Engineer: What surface does this nanobody cover on its target, immunity protein 10 of a polymorphic toxin system from Pseudomonadota? Both chains are numbered sequentially.

Target: MMTYDLYGVECLNLVSAKAQIEALAGILFEERDSTYHGGVYYLYGDNSSEHFVLKNNIDPYDGEPVEQEFSDYPVLLYVNATGRSLELMEILKRKAGFSLLRHEVF

Starting nanobody: QVQLQESGGGLVQAGGSLRLSCAASGSSRRIDAMGWYRQAPGKEREFVAGIYNRGKTYYADSVKGRFTISRDNDTVYLQMNSLKPEDTAVYYCAANPNGVSWDIDPTEYWGQGTQVTVSS

Here is the predicted structure of the unmutated complex.
Amino acid sequence: MMTYDLYGVECLNLVSAKAQIEALAGILFEERDSTYHGGVYYLYGDNSSEHFVLKNNIDPYDGEPVEQEFSDYPVLLYVNATGRSLELMEILKRKAGFSLLRHEVF
Amino acid sequence: QVQLQESGGGLVQAGGSLRLSCAASGSSRRIDAMGWYRQAPGKEREFVAGIYNRGKTYYADSVKGRFTISRDNDTVYLQMNSLKPEDTAVYYCAANPNGVSWDIDPTEYWGQGTQVTVSS
């Protein structure tokens, strides 16, 4: 059972959110830049396992929110294919600014 | 492991139309981003069109108004109208199951490519 969680981050910019998540979850993000769409984001992991994507909620293609229904959240954290969803929810909730926006199990 | 199978390529006269299809298989999980890239002889692979799981679509400036991307579950389509000789290329389907927008790494899963040739 693999879980896909989306968190919204209100009180931190992208770089500050990166540092806080790295400390809380014990991971190291890699900075990525999409050469096709002009966007910078942070990635931990890959498609074969648990992977985190941290990015601004602004689509560089048109300037609109990436997640339209969650436009009030300037930073988005995607926690993908995780077997530790409950552990991460507890950890992330202990710090201000992390809100669970979507929870999907596959 | 996601597997992508393209179809619908071929030879067409300038001004004509083609519809490409790409079916994804081998994944029990939702594929968040799918799209099309192309590579003409002697050129770098370039983005053509993409579609995010929630329906948002993206187009390269060179194809806006002529190409339409659409999606039905894990099958993506590219309707190509008003084709020009410069559209001649191998068209590759791409997918990223962990993509949350179209700005993901384009090398995660690729199809084998389908040739589109537009004659003048």

Analyst: It covers a face of strands and adjoining loops. The binder's CDR1 sits by target Tyr4 and Glu104, CDR2 by Asp59, Tyr61 and Asp62, and CDR3 by Arg32, His37, Asn47 and Tyr78. All structures and binding changes here are computed, with no measurement to confirm them.

Engineer: Take Tyr59Leu and Asn96Asp in the binder. Tyr59 in CDR2 grazes target Tyr61, and Asn96 in CDR3 has no steady contact.

Analyst: The pair ranks worse, so the start remains the running best. The variant has no reliable pose, leaving the cause unclear.

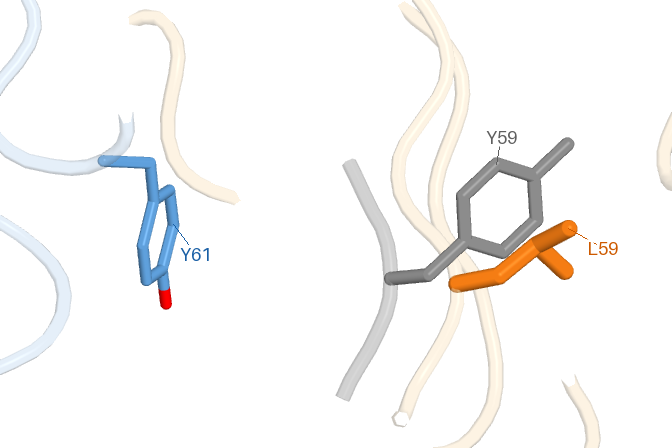
Tyr59Leu beside target Tyr61, with the old side chain gray, the new one orange and target residues blue. Dashes in these pictures mark polar contacts in a single prediction; some don't hold up in repeat predictions, and the text doesn't count them.

Engineer: What about Arg29Phe and Glu108Ala? Arg29 in CDR1 hydrogen-bonds to and lies against target Tyr4, while Glu108 in CDR3 brushes Asn47.

Analyst: This step ranks far better and becomes the running best. Phe29 rests on target Tyr4, Ala108's backbone bonds to Asn47, and binder Asp103 gains a salt bridge to target Arg32. Aromatic packing may suit Tyr4, though either substitution could be responsible.

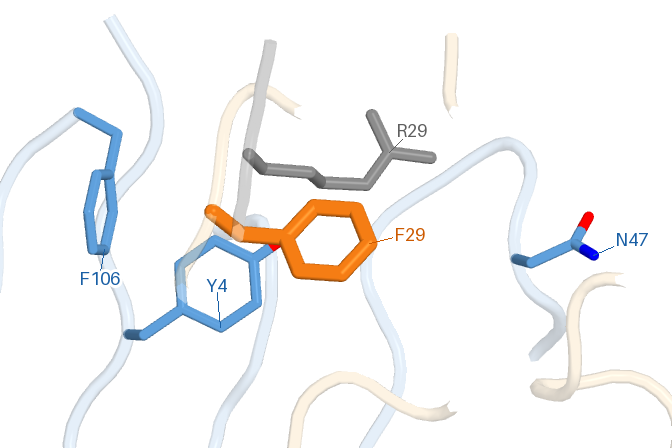
Arg29Phe with target Tyr4, Asn47 and Phe106.

Engineer: And Ile104Met with Pro106Val in CDR3? Ile104's backbone bonds to target Arg32. Pro106 sits against Asp46 and forms a backbone-to-backbone bond with Asn47.

Analyst: They are predicted to be harmful and are dropped. Val106 meets target Arg32 and Leu43, but both backbone bonds go, as does binder Asp105's bond to target Tyr41. Proline's rigidity may help shape this loop.

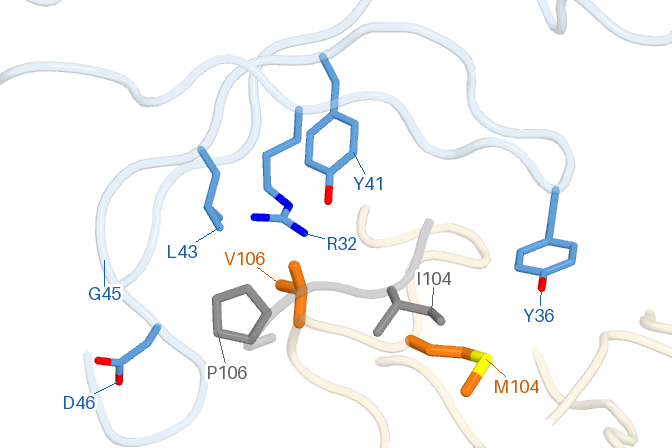
Pro106Val and Ile104Met near target Arg32, Tyr41, Leu43 and Asp46.

Engineer: How do Trp102Ile and Asp103Trp fare? Trp102 skims target Ser34, Tyr36 and His37. Asp103 salt-bridges Arg32, contacts Ser34 and hydrogen-bonds to Tyr41.

Analyst: They rank worse and are set aside. Ile102 makes no lasting contact, and Trp103 only grazes target Ser34. A bulky ring probably cannot replace the acid's polar bonds.

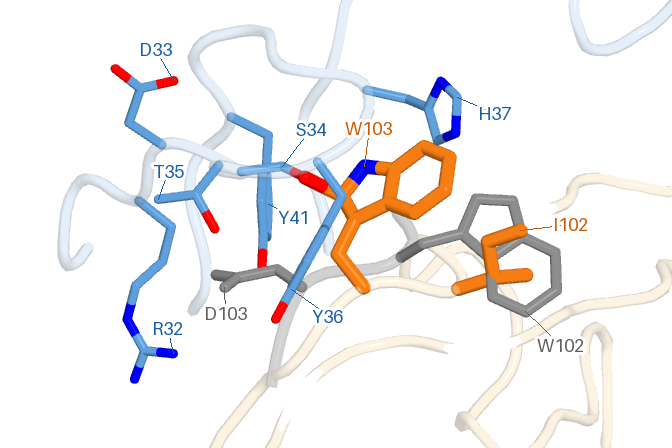
Asp103Trp and Trp102Ile near target Arg32, Ser34, His37 and Tyr41.

Engineer: Consider Asp105Gln and Tyr109Gln in CDR3. Asp105 lies against target Arg32 and Leu43 and bonds to Tyr41. Tyr109 covers Asn47 and bonds to its backbone.

Analyst: The running best stays, as this ranks worse. Gln105 keeps just the bond to target Tyr41, and Gln109 hardly reaches Asn47. Lost packing at either position could explain it.

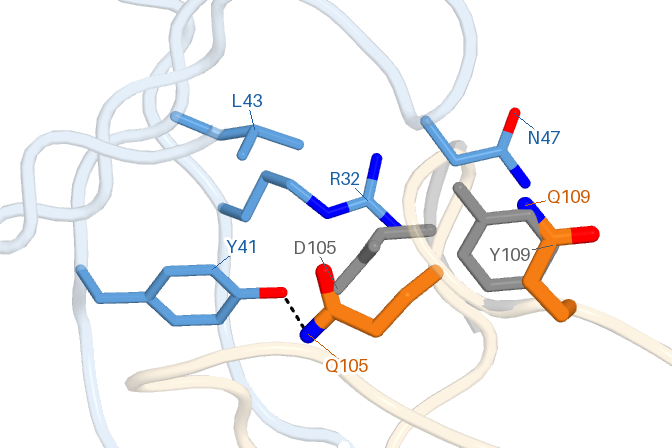
Asp105Gln and Tyr109Gln with target Arg32, Tyr41, Leu43 and Asn47.

Engineer: What of Asn98Tyr and Thr107Pro, also in CDR3? Asn98 touches target Tyr78 and bonds to Asn80, while Thr107 nestles against Leu43 and His51.

Analyst: That is predicted to be very harmful and is discarded. The pose shifts. Tyr98 still reaches target Tyr78 and Asn80, but Pro107 loses its contacts and binder Asp103 its salt bridge. A second consecutive proline may distort the loop.

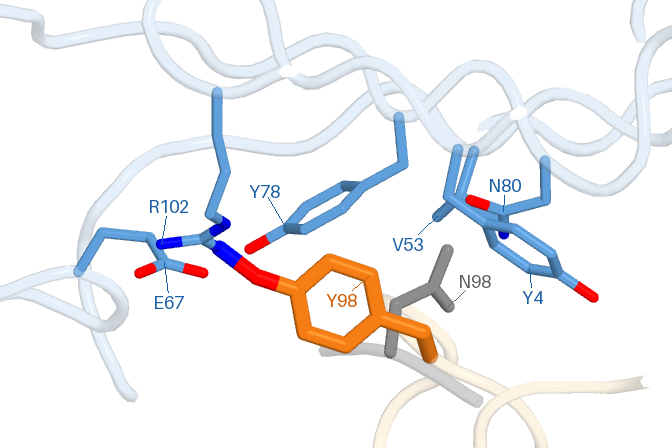
Asn98Tyr near target Tyr4, Tyr78 and Asn80.

Engineer: Suppose we take Asp32Gly and Asp105Tyr. Binder Asp32 in CDR1 grazes target Arg102, and Asp105 has its contacts with target Arg32, Tyr41 and Leu43.

Analyst: The design ranks far worse and is not kept. Neither new residue holds a contact, and binder Asn98 loses its bond to target Asn80. Tyrosine may be too large for Asp105's place.

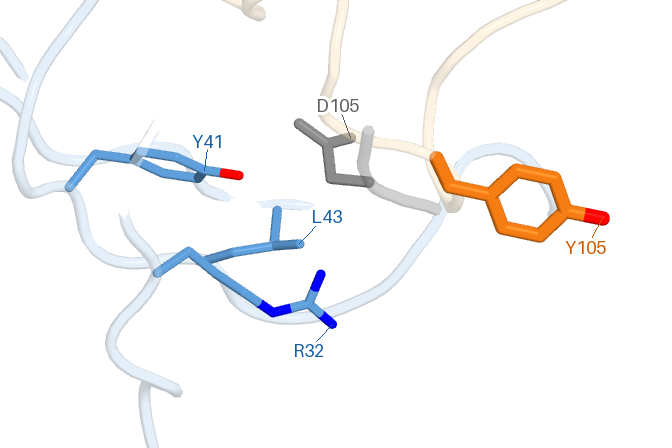
Asp105Tyr with target Arg32, Tyr41 and Leu43.

Engineer: And Gly99His with Trp102Phe? Gly99 in CDR3 lightly touches target Lys55 and Tyr78, as Trp102 does Ser34, Tyr36 and His37.

Analyst: These are predicted to be helpful, giving a new running best. His99 packs against target Val66 and bonds through its backbone to Lys55, while Phe102 has no steady partner. Histidine may fill unused space. Binder Asp103 trades its bonds to target Arg32 and Tyr41 for one to Ser34, so that salt bridge looks dispensable.

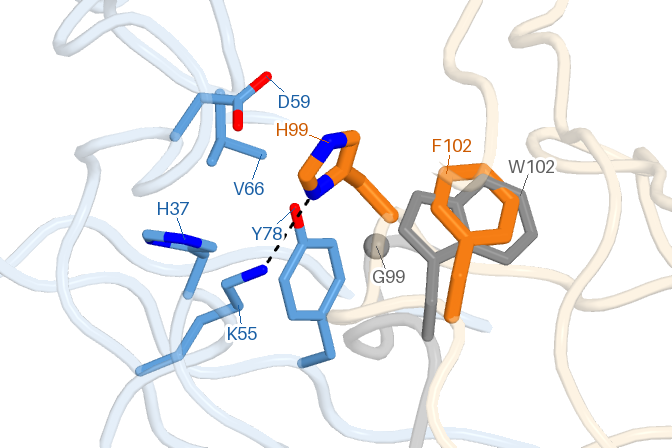
Gly99His and Trp102Phe near target His37, Lys55, Val66 and Tyr78.

Engineer: How about Asn53Ser and Val100Gly? Asn53 in CDR2 has no stable contact, and Val100 in CDR3 brushes target Lys55.

Analyst: The pair ranks better and is carried forward. Its own contacts are unchanged and don't explain the gain. Elsewhere, binder Phe29 picks up target Phe106 and binder Asp103 settles against target Tyr41, so the effect may be indirect.

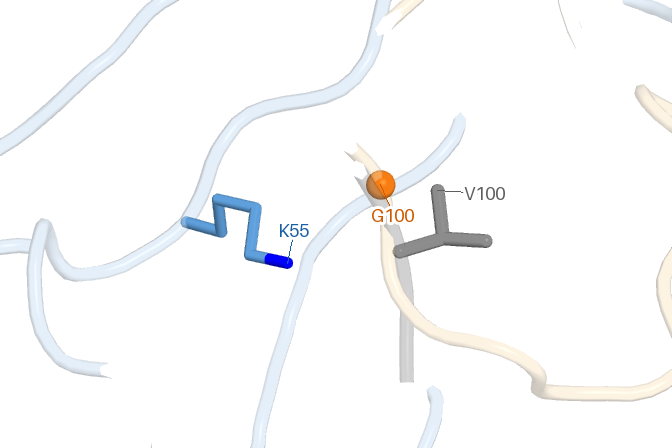
Val100Gly beside target Lys55.

Engineer: What happens with Asp105Glu and Ala108Tyr? Asp105 still meets target Arg32, Tyr41 and Leu43, and Ala108's backbone bonds to Asn47.

Analyst: They rank far worse and are dropped. Tyr108 keeps the backbone bond, but Glu105 scarcely touches target Tyr41, and binder Thr107 loses target Leu43. Glutamate preserves the charge, so length may matter at 105, though Tyr108's bulk could contribute.

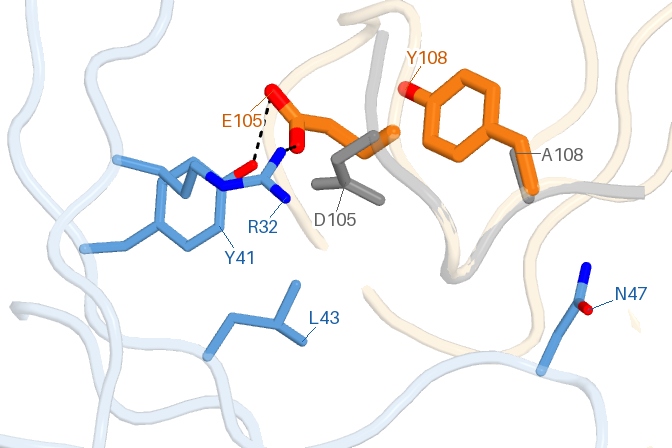
Asp105Glu and Ala108Tyr with target Arg32, Tyr41, Leu43 and Asn47.

Engineer: Take Tyr59Ile and Tyr109Asp. Tyr59 now lacks a steady contact, while Tyr109 lies over target Asn47 and bonds to its backbone.

Analyst: The prediction is that they are harmful, so both tyrosines stay. Ile59 finds no partner. Asp109 bonds to target Asn47 without packing there, and binder Phe29 loses target Tyr4 and Phe106. As with Gln109, the missing ring may matter.

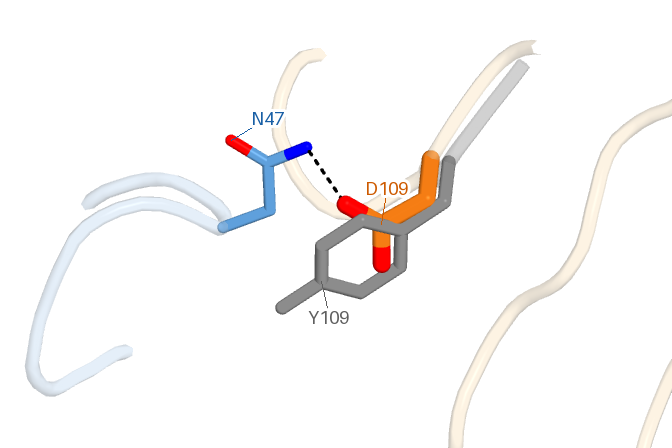
Tyr109Asp beside target Asn47.

Engineer: And Arg30Ser with Pro106Glu? Arg30 in CDR1 salt-bridges target Glu104 and leans on Phe106, close to the like-charged Arg102. Binder Pro106 contacts target Leu43, Asp46 and Asn47.

Analyst: This ranks far worse and is discarded. No dependable pose emerges, so any reason is tentative: serine cannot make the salt bridge, and glutamate might repel target Asp46.

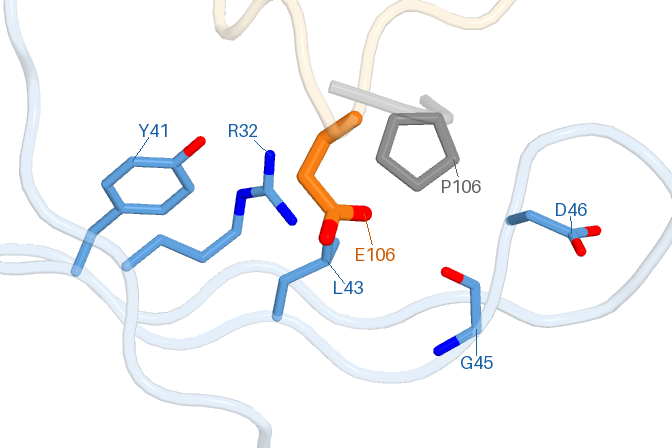
Pro106Glu, laid onto the earlier design's pose, near target Arg32, Leu43 and Asp46.

Engineer: What about Arg30Gln and Asn98Arg? Arg30 pairs with target Glu104, and Asn98 meets Tyr78 and Asn80.

Analyst: Together they are predicted to be strongly harmful, and neither is kept. Gln30 holds no contact. Arg98 takes over target Glu104 and touches Tyr4, but leaves Tyr78 and Asn80. Moving the salt bridge apparently cannot cover those losses.

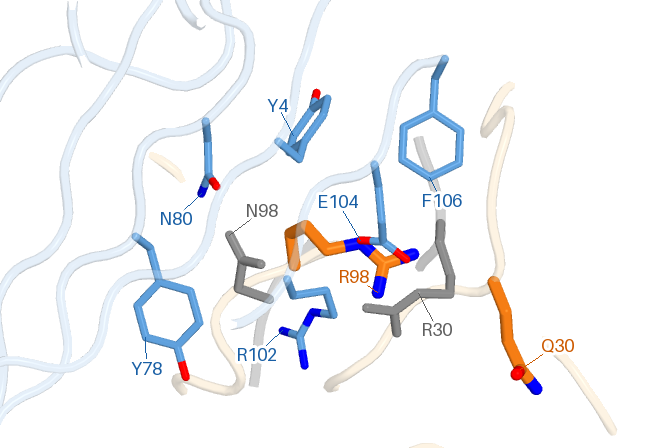
Asn98Arg and Arg30Gln near target Tyr4, Tyr78, Asn80 and Glu104.

Engineer: And if Arg30Gln comes with Thr107Val? Arg30 has that same salt bridge, and Thr107 rests on target Leu43 and His51.

Analyst: It ranks far worse, leaving the running best unchanged. The pose is too uncertain to read. Valine resembles threonine in size, which casts suspicion on the lost arginine, but the missing hydroxyl could also matter.

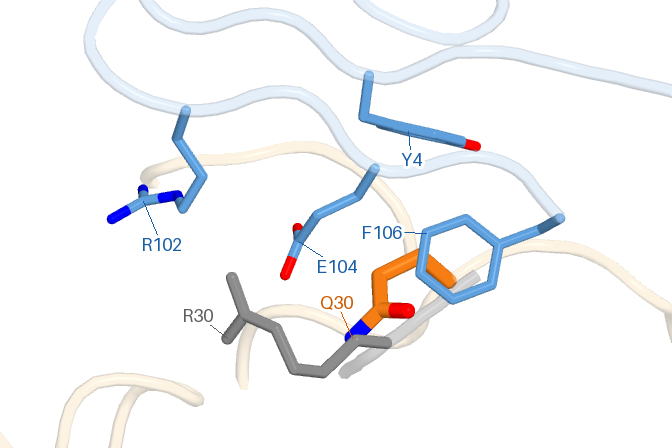
Arg30Gln with target Tyr4, Arg102, Glu104 and Phe106.

Engineer: How do Phe29Tyr and Thr107Ser compare? Phe29 packs against target Tyr4 and Phe106, and Thr107 against Leu43 and His51.

Analyst: They rank far worse and are set aside. Both new residues only skim those partners. One adds a hydroxyl and the other removes a methyl, suggesting that at least one site needs a close fit.

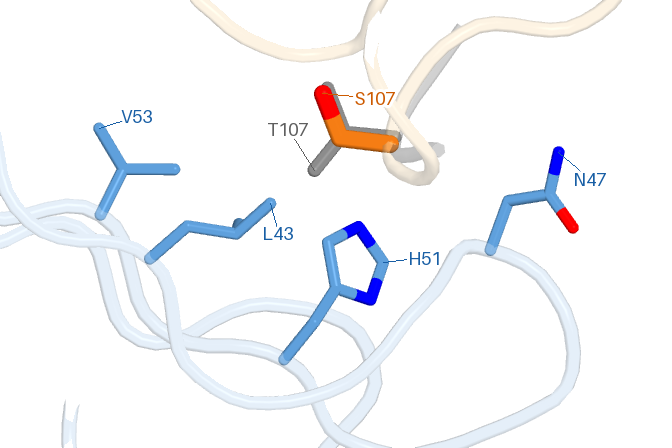
Thr107Ser near target Leu43, Asn47 and His51.

Engineer: What of Tyr52Thr and Asp103Glu? Tyr52 in CDR2 has no steady contact. Asp103 lies against target Ser34 and Tyr41, bonding to Ser34 and the Thr35 backbone.

Analyst: This step ranks better and becomes the running best. Thr52 makes no contact either. Glu103 gives up target Thr35, keeps Ser34 and Tyr41, and reaches His37, while binder Asn98 gains a bond to target Asp5's backbone. The longer acid may fit better, though it is not isolated from Tyr52Thr.

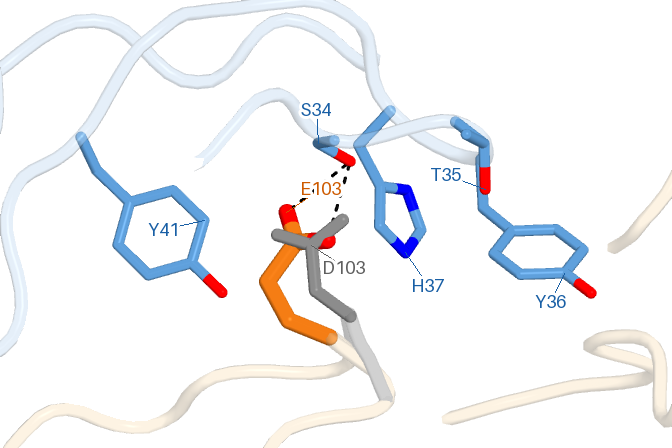
Asp103Glu with target Ser34, Thr35, His37 and Tyr41.

Engineer: Which design is best overall?

Analyst: That one, which ranks far better than the start and has a confidently predicted interface. It carries Arg29Phe, Tyr52Thr, Asn53Ser, Gly99His, Val100Gly, Trp102Phe, Asp103Glu and Glu108Ala.

Final nanobody: QVQLQESGGGLVQAGGSLRLSCAASGSSFRIDAMGWYRQAPGKEREFVAGITSRGKTYYADSVKGRFTISRDNDTVYLQMNSLKPEDTAVYYCAANPNHGSFEIDPTAYWGQGTQVTVSS

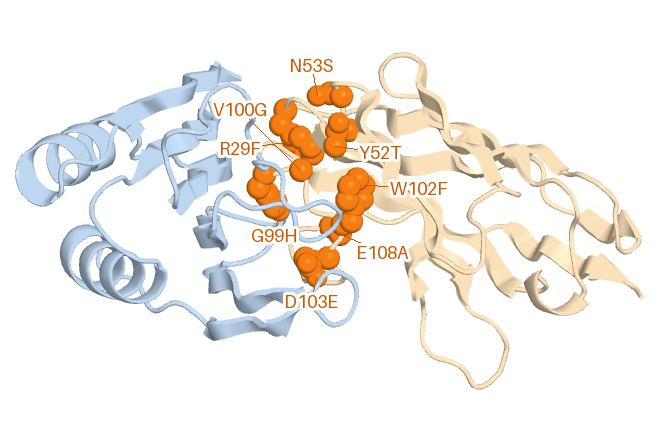
The whole final complex, with the target pale blue, the binder pale orange and side chains that differ from the start as orange spheres.

Engineer: So what does this target want from a binder?

Analyst: Substitutions came in pairs, so individual preferences are inferences. In CDR1, the predictions favor phenylalanine at 29 against target Tyr4 and Phe106, and arginine at 30 for Glu104. Binder Lys56 and Tyr58, never varied, engage the target's Asp59, Tyr61 and Asp62.

In CDR3, they favor asparagine at 98 and histidine at 99 by target Tyr78 and Asn80, glutamate at 103 by Ser34 and His37, and a short aspartate at 105 by Tyr41. Binder Pro106 and Thr107 cover target Leu43, while Ala108 and Tyr109 hold Asn47. The predictions argue against removing Arg30's charge, putting a bulky ring at 103, lengthening 105, replacing Pro106 or Thr107, and losing the ring at 109.